# Reading substitutions in a minibinder against a helix-turn-helix protein

A phenylalanine on a strand of the target, a helix-turn-helix DNA binding domain protein, offers the only aromatic ring in the binding site. Around it lie valines, a leucine and loops bearing both charged and uncharged residues. A 93-residue minibinder meets this surface with two helices.

Target sequence: MLGAGQGPSFANMSDSIGYVYVQVADKVEADIRAGRLPVGSRLPNERDMGSQYGVAHGTARRAVQELRDRGLVVTLPNKGTFVVEPPKA

Starting binder: MSPKEREDRETDRLAELLLAGIHSLFLQVRDLAEAGEDPREPLEALLRLMNGIEEAFVEAGDEKHLKKFRKTKARYLRMIDEVLRANGLSRNQ

Co-folded model of the target and the binder:
Amino acid sequence: MLGAGQGPSFANMSDSIGYVYVQVADKVEADIRAGRLPVGSRLPNERDMGSQYGVAHGTARRAVQELRDRGLVVTLPNKGTFVVEPPKA
Amino acid sequence: MSPKEREDRETDRLAELLLAGIHSLFLQVRDLAEAGEDPREPLEALLRLMNGIEEAFVEAGDEKHLKKFRKTKARYLRMIDEVLRANGLSRNQ
């Protein structure tokens, strides 16, 4: 139960049905395509991404995997994840 | 195969993907410069990507891939400079 204070509604959060990692990936893709995350940038590590997007570390990890599958980023093992030129729509 | 050897082979494979991205950005710089258009956006992306990859290898202490990548970076910088100069431009304008 929510308190009487000011805060986001749990109803809005519960409407995030299914794959939260897909929603995170969609947000990041939008940022890449808009240039807010420029090509050549490094993503934060997965723990910091989790904090940034308000999701568990494992969810952030799956979101990054989704971005790799879309061809939007490349991860060098233990060295970081890089934004690459998005494929044309 | 040891965990280190597996990581090195995966690094090689993934570095090839990054090199393809570098090459694609270089072609965009070349095409824009030859058309008399402003190549600044893909040029900045290209330099940012190459510098970020180099920095990542430095931070990881991966001397093997760092040495290899620095040779590639130097080659692309020369190709960029040649294309820009041929079209009346430079990286620092």

All structures and outcomes here are computed predictions of interface quality, and no experiment supports them.

At the start, the binder's L18, L49, I53 and A56 surround that phenylalanine, F82. Binder helix 1 also reaches the target's V74–K79 stretch and E85, while helix 2 spans the target's P38–R42 loop and K79. Each variant makes one substitution in the working design, meaning the best binder so far.

## 1. F57Y

With F57Y, the binder is predicted to grip the target better. On helix 2, the old phenylalanine and the new tyrosine both rest against the target's L76 and K79. Tyrosine keeps the ring and adds a hydroxyl, which may suit a spot bordering a lysine, although the unchanged contacts do not explain the gain. Y57 joins the working design.

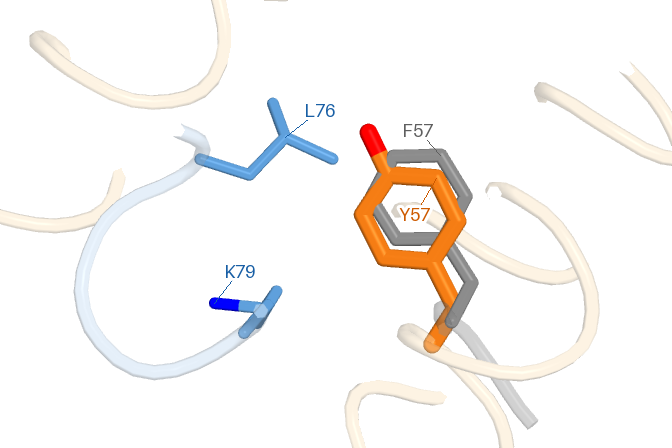
F57Y beside target L76 and K79, with the old side chain gray, the new one orange and target residues blue. Here and below, any dashes link polar atoms that lie close in one sampled model; the text follows the consensus of the predictions, so the two can differ.

## 2. E59P

E59P in the binder is predicted to weaken binding greatly. The glutamate forms a salt bridge with the target's R42, whereas the proline variant finds no reliable placement on the target. Proline removes the charge and lacks the backbone NH that a helix uses for hydrogen bonding, so either loss could contribute. E59 stays.

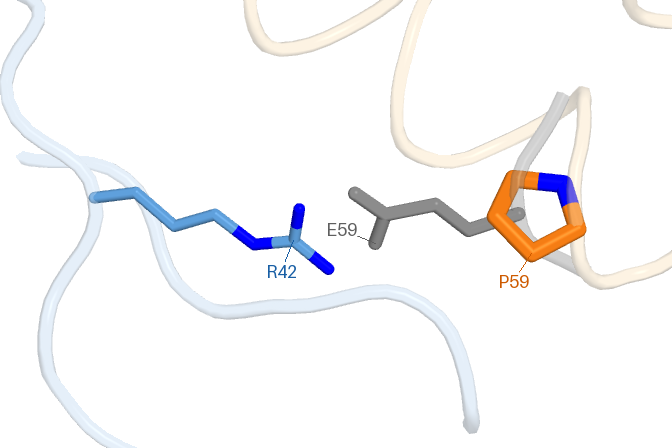
E59P with the target's R42.

## 3. L49F

Judged against the working design, the L49F variant's modelled hold is far looser. Like leucine, phenylalanine at this helix 2 position contacts the target's G40 and F82, and binder R48 even gains contact with target S41. The contacts alone do not explain the drop, but the spot may need leucine's particular shape. L49 is retained.

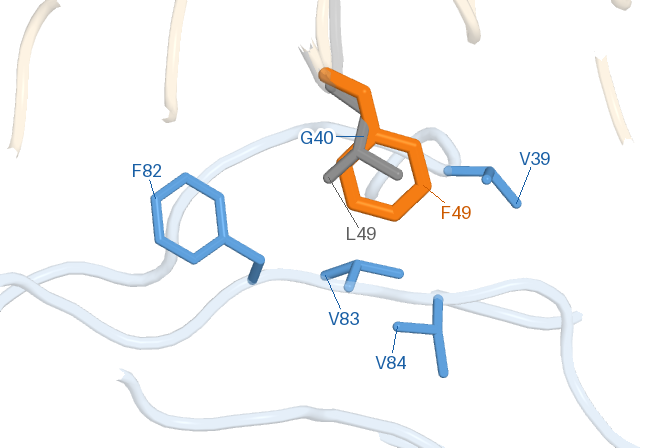
L49F among target V39, G40, F82, V83 and V84.

## 4. E59W

For E59W, predicted binding is much lower. Tryptophan only grazes the target's R42 and N78, where glutamate pairs its charge with R42. The salt bridge from binder E7 to target K79 also disappears. A large neutral ring seems a poor replacement for an acid facing arginine, and the substitution is dropped.

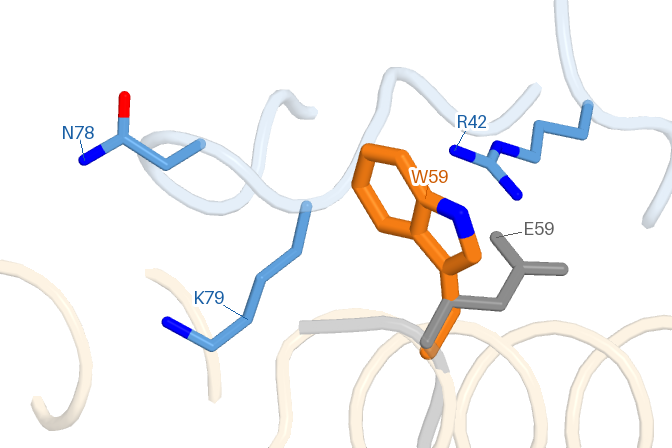
E59W with target R42, N78 and K79.

## 5. T11L

In the model, T11L appears to compromise binding. The helix 1 threonine brushes the target's L76, P77 and K79, while leucine settles against P77. However, binder E10 loses its own contact with P77, and binder E7 loses its bonds to target N78 and K79. The larger side chain may gain its contact by unsettling its neighbours, so T11 remains.

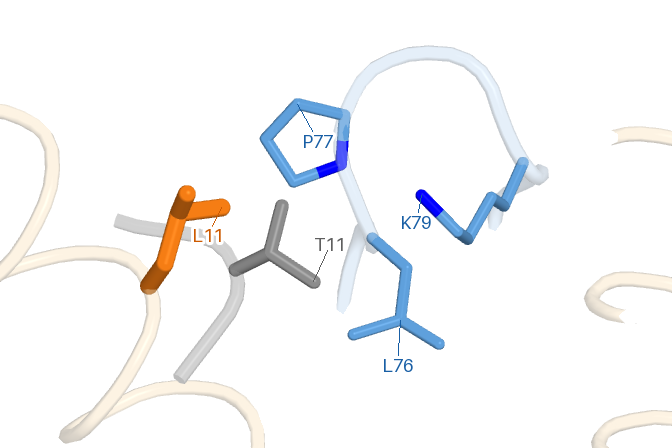
T11L near target L76, P77 and K79.

## 6. A56D

With A56D, the binder is expected to grip far worse. In the working design, this helix 2 alanine lies against the target's K79; with aspartate, no dependable binding arrangement emerges. An acid beside lysine might look attractive, but a polar group in close quarters probably sheds water at a cost it cannot recover. Alanine is kept.

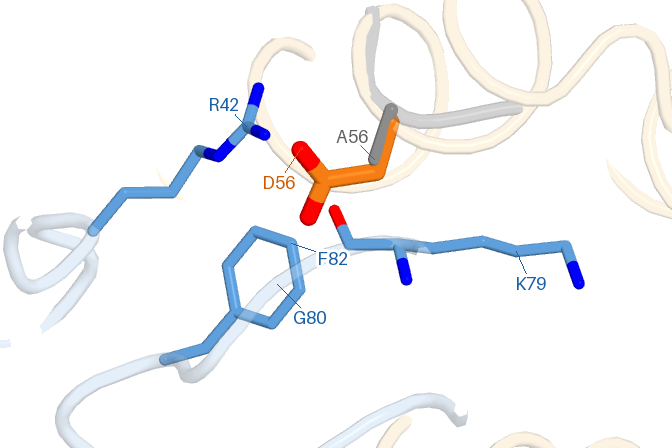
A56D, laid onto the earlier design's pose, with target R42, K79, G80 and F82.

## 7. N92S

N92S in the binder leaves predicted binding about as it is. The position lies in a loop near the chain's end, where neither asparagine nor serine makes lasting contact with the target. Exchanging small polar residues there plausibly matters little, and the working design keeps N92.

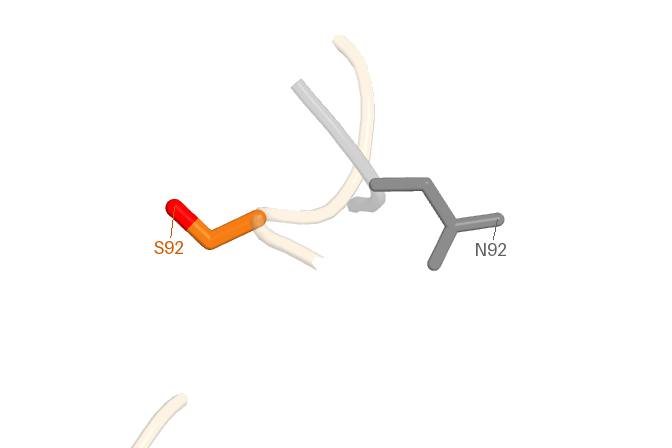
N92S, with the old binder laid onto the new pose and no target residue close enough to draw.

## 8. E55S

Compared with the working design, the E55S variant has a looser predicted hold. The helix 2 glutamate makes only glancing contact with the target's R42, and serine makes no persistent contact at all. Opposite charges attract without tight packing, so this acid may contribute more than its light touch suggests. E55 stays.

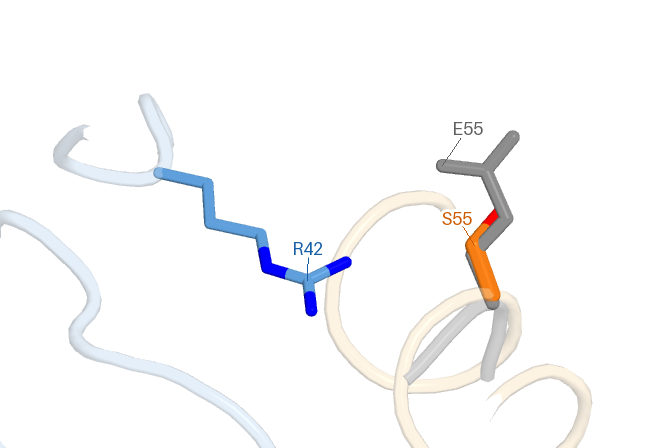
E55S with the target's R42.

## 9. R48W

For R48W, computed binding is far lower. From helix 2, arginine lies along the target's P38 and G40 and hydrogen bonds to the backbone of V39. The tryptophan variant cannot be placed with confidence. Its rigid ring probably cannot follow this loop and deliver a hydrogen bond as the long, flexible arginine does. The substitution is discarded.

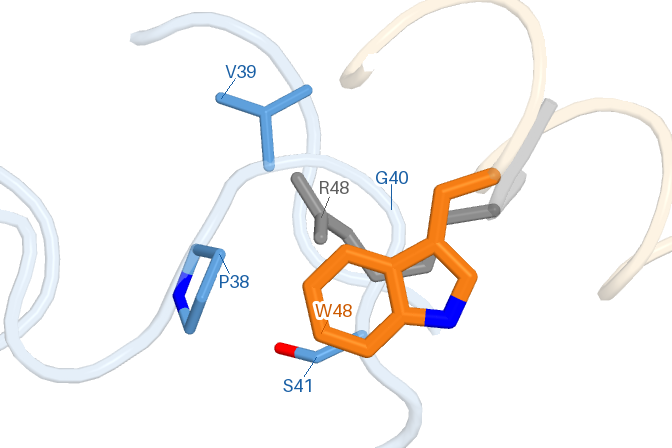
R48W beside target P38, V39, G40 and S41.

## 10. R48Q

By the prediction, R48Q appears to compromise binding severely. Glutamine still meets the target's G40 but gives up the P38 contact and the V39 backbone bond, and binder E7 loses its salt bridge to target K79. Polarity alone seems insufficient here, which points to arginine's reach and charged tip. R48 is retained.

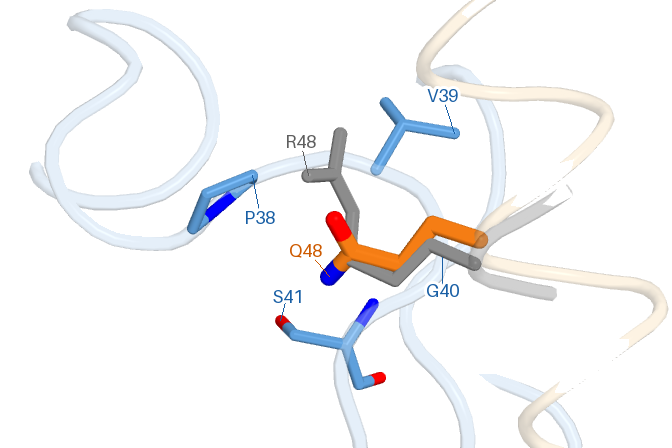
R48Q beside target P38, V39, G40 and S41.

## 11. L18K

With L18K, the binder's predicted grip is far worse. This helix 1 leucine nestles against the target's V74, L76 and F82, and the lysine variant yields no trustworthy complex. The likely reason is that lysine brings a charge into a hydrophobic patch with nothing to balance it. L18 stays.

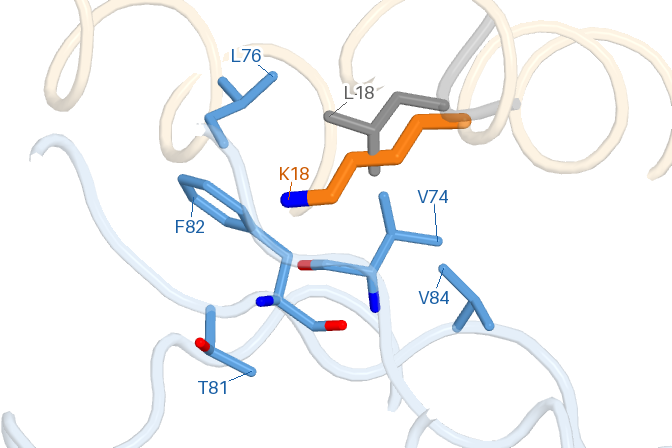
L18K, laid onto the earlier design's pose, with target V74, L76, T81, F82 and V84.

## 12. E55D

E55D in the binder leaves modelled binding essentially unchanged. Aspartate is shorter than glutamate but skims the target's R42 in the same way. Read alongside the loss with serine, this suggests that negative charge matters more than length here. With no gain to carry forward, E55 remains.

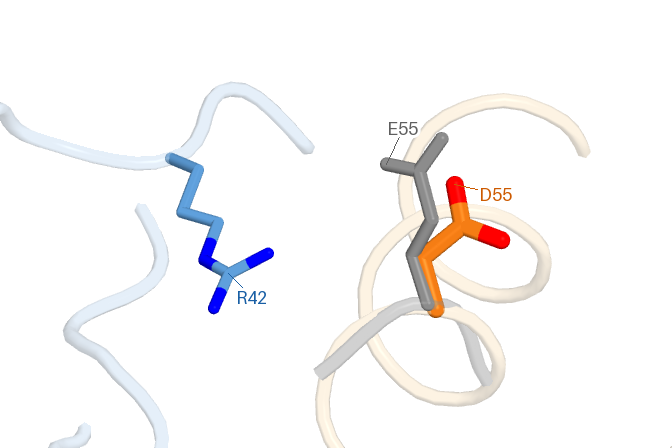
E55D with the target's R42.

## 13. L49T

Relative to the working design, the L49T variant's computed hold is much looser. Leucine covers the target's G40 and F82, whereas threonine leaves the binder without a well-defined position. Threonine is shorter, more polar and less comfortable in a helix. Since the larger phenylalanine also fares badly, the position seems to demand a close hydrophobic fit, and it keeps leucine.

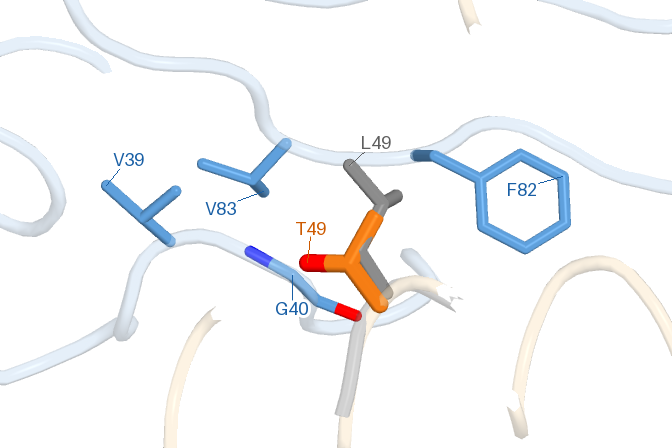
L49T, laid onto the earlier design's pose, with target V39, G40, F82 and V83.

## 14. L14Q

For L14Q, predicted binding is higher. On helix 1, leucine contacts the target's V74 and P77; glutamine keeps V74 and exchanges P77 for T75. Its methylene groups can still pack, while its amide may suit the polar groups around that threonine better. Q14 joins Y57 in the working design.

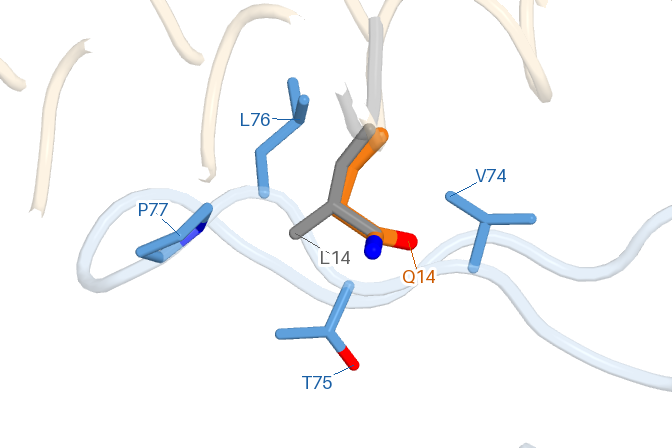
L14Q along target V74, T75, L76 and P77.

## 15. E7N

In the model, E7N appears to be neutral. The helix 1 glutamate hydrogen bonds to the target's N78 and forms a salt bridge with K79, while asparagine merely brushes P77 and N78. Those bonds seem dispensable in this design, which cautions against blaming earlier drops on their loss alone. E7 is left in place.

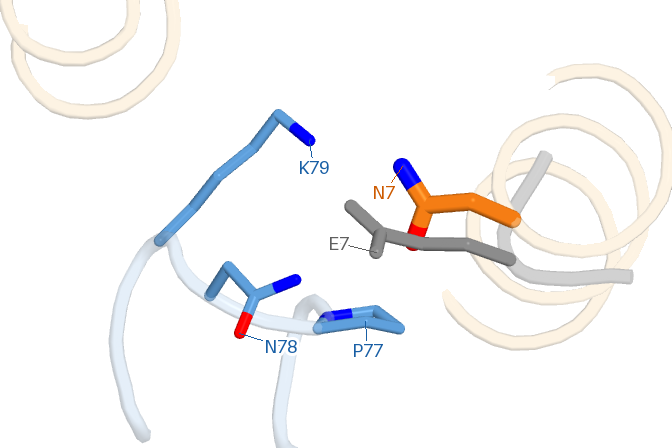
E7N near target P77, N78 and K79.

## 16. A56I

With A56I, the binder is predicted to grip about the same. Alanine meets only the target's K79, whereas isoleucine also reaches R42, G80 and F82. Binder E7 and T11 gain packing against target N78 and P77, respectively. There appears to be room for a larger nonpolar group, but the added contacts bring no clear benefit, and A56 stays.

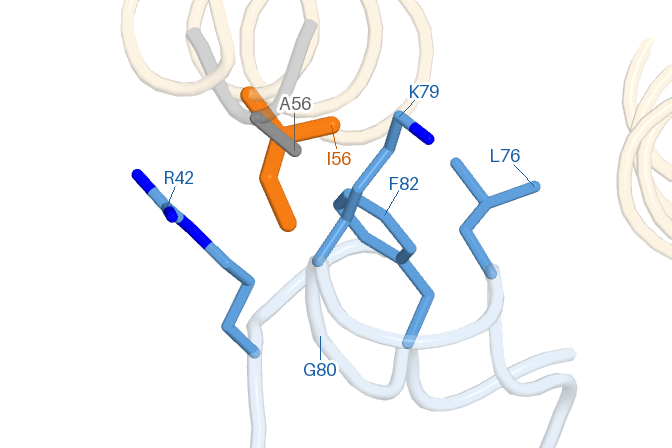
A56I among target R42, L76, K79, G80 and F82.

## 17. A56N

Against the working design, the A56N variant's predicted hold is far looser. Asparagine trades alanine's contact with target K79 for a hydrogen bond to R42 and packing against L76 and F82. Elsewhere, binder Q14 swaps its packing against target T75 for a bond to that residue's backbone, and binder I53 and A60 gain contact with target L76 and N78. Binder E7 loses its bond to N78, and binder E10 leaves target P77.

These mixed changes give no simple explanation. With aspartate also disfavored and isoleucine tolerated, a reasonable inference is that polar groups are costly so near the target's hydrophobic patch. The substitution is not kept.

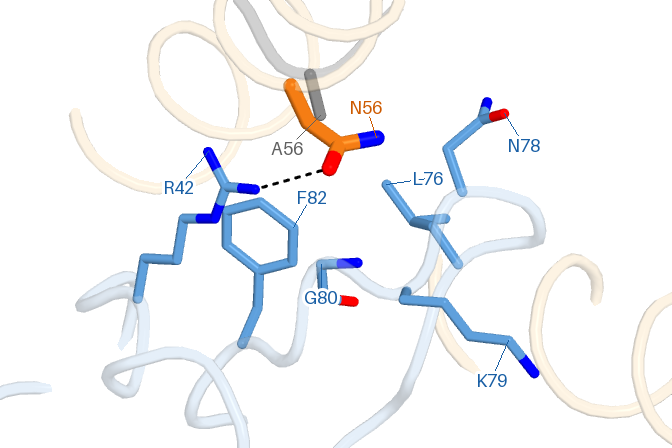
A56N among target R42, L76, N78, K79, G80 and F82.

## The resulting design

The best design overall carries F57Y and L14Q. It is predicted to bind far better than the starting binder, and its interface is modelled with confidence.

Final binder: MSPKEREDRETDRQAELLLAGIHSLFLQVRDLAEAGEDPREPLEALLRLMNGIEEAYVEAGDEKHLKKFRKTKARYLRMIDEVLRANGLSRNQ

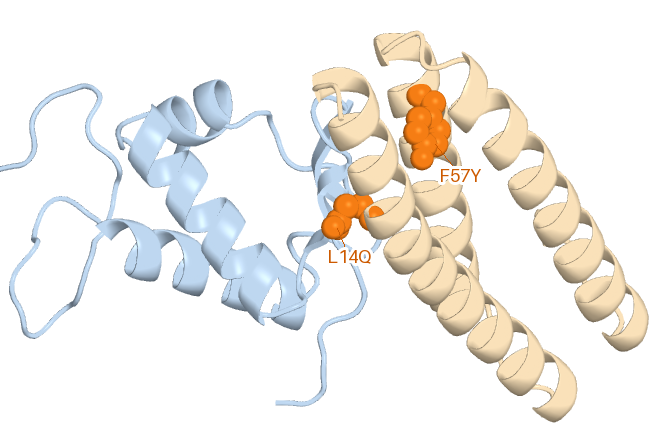
The whole final complex, with the target pale blue, the binder pale orange and the changed side chains, Q14 and Y57, as orange spheres.

## What this target wants from a binder

The predictions favor a closely fitted hydrophobic centre, with binder L18 on the target's V74, L76 and F82, and binder L49 on G40 and F82. Around it, they favor arginine at binder position 48 to reach the target's V39 backbone, glutamate at 59 to pair with target R42, and either acid at 55. Beside the centre, side chains that combine packing with a polar tip do well: tyrosine at 57 against target L76 and K79, and glutamine at 14 against target V74 and T75.

Binder position 56 is best kept nonpolar, as alanine or isoleucine, while positions 7 and 92 tolerate the polar replacements tried. The predictions disfavor lysine at 18, phenylalanine or threonine at 49, tryptophan or glutamine at 48, leucine at 11, and removing the acid at 55 or 59. Throughout, they reward chemistry and shape matched to the local surface more reliably than added contacts.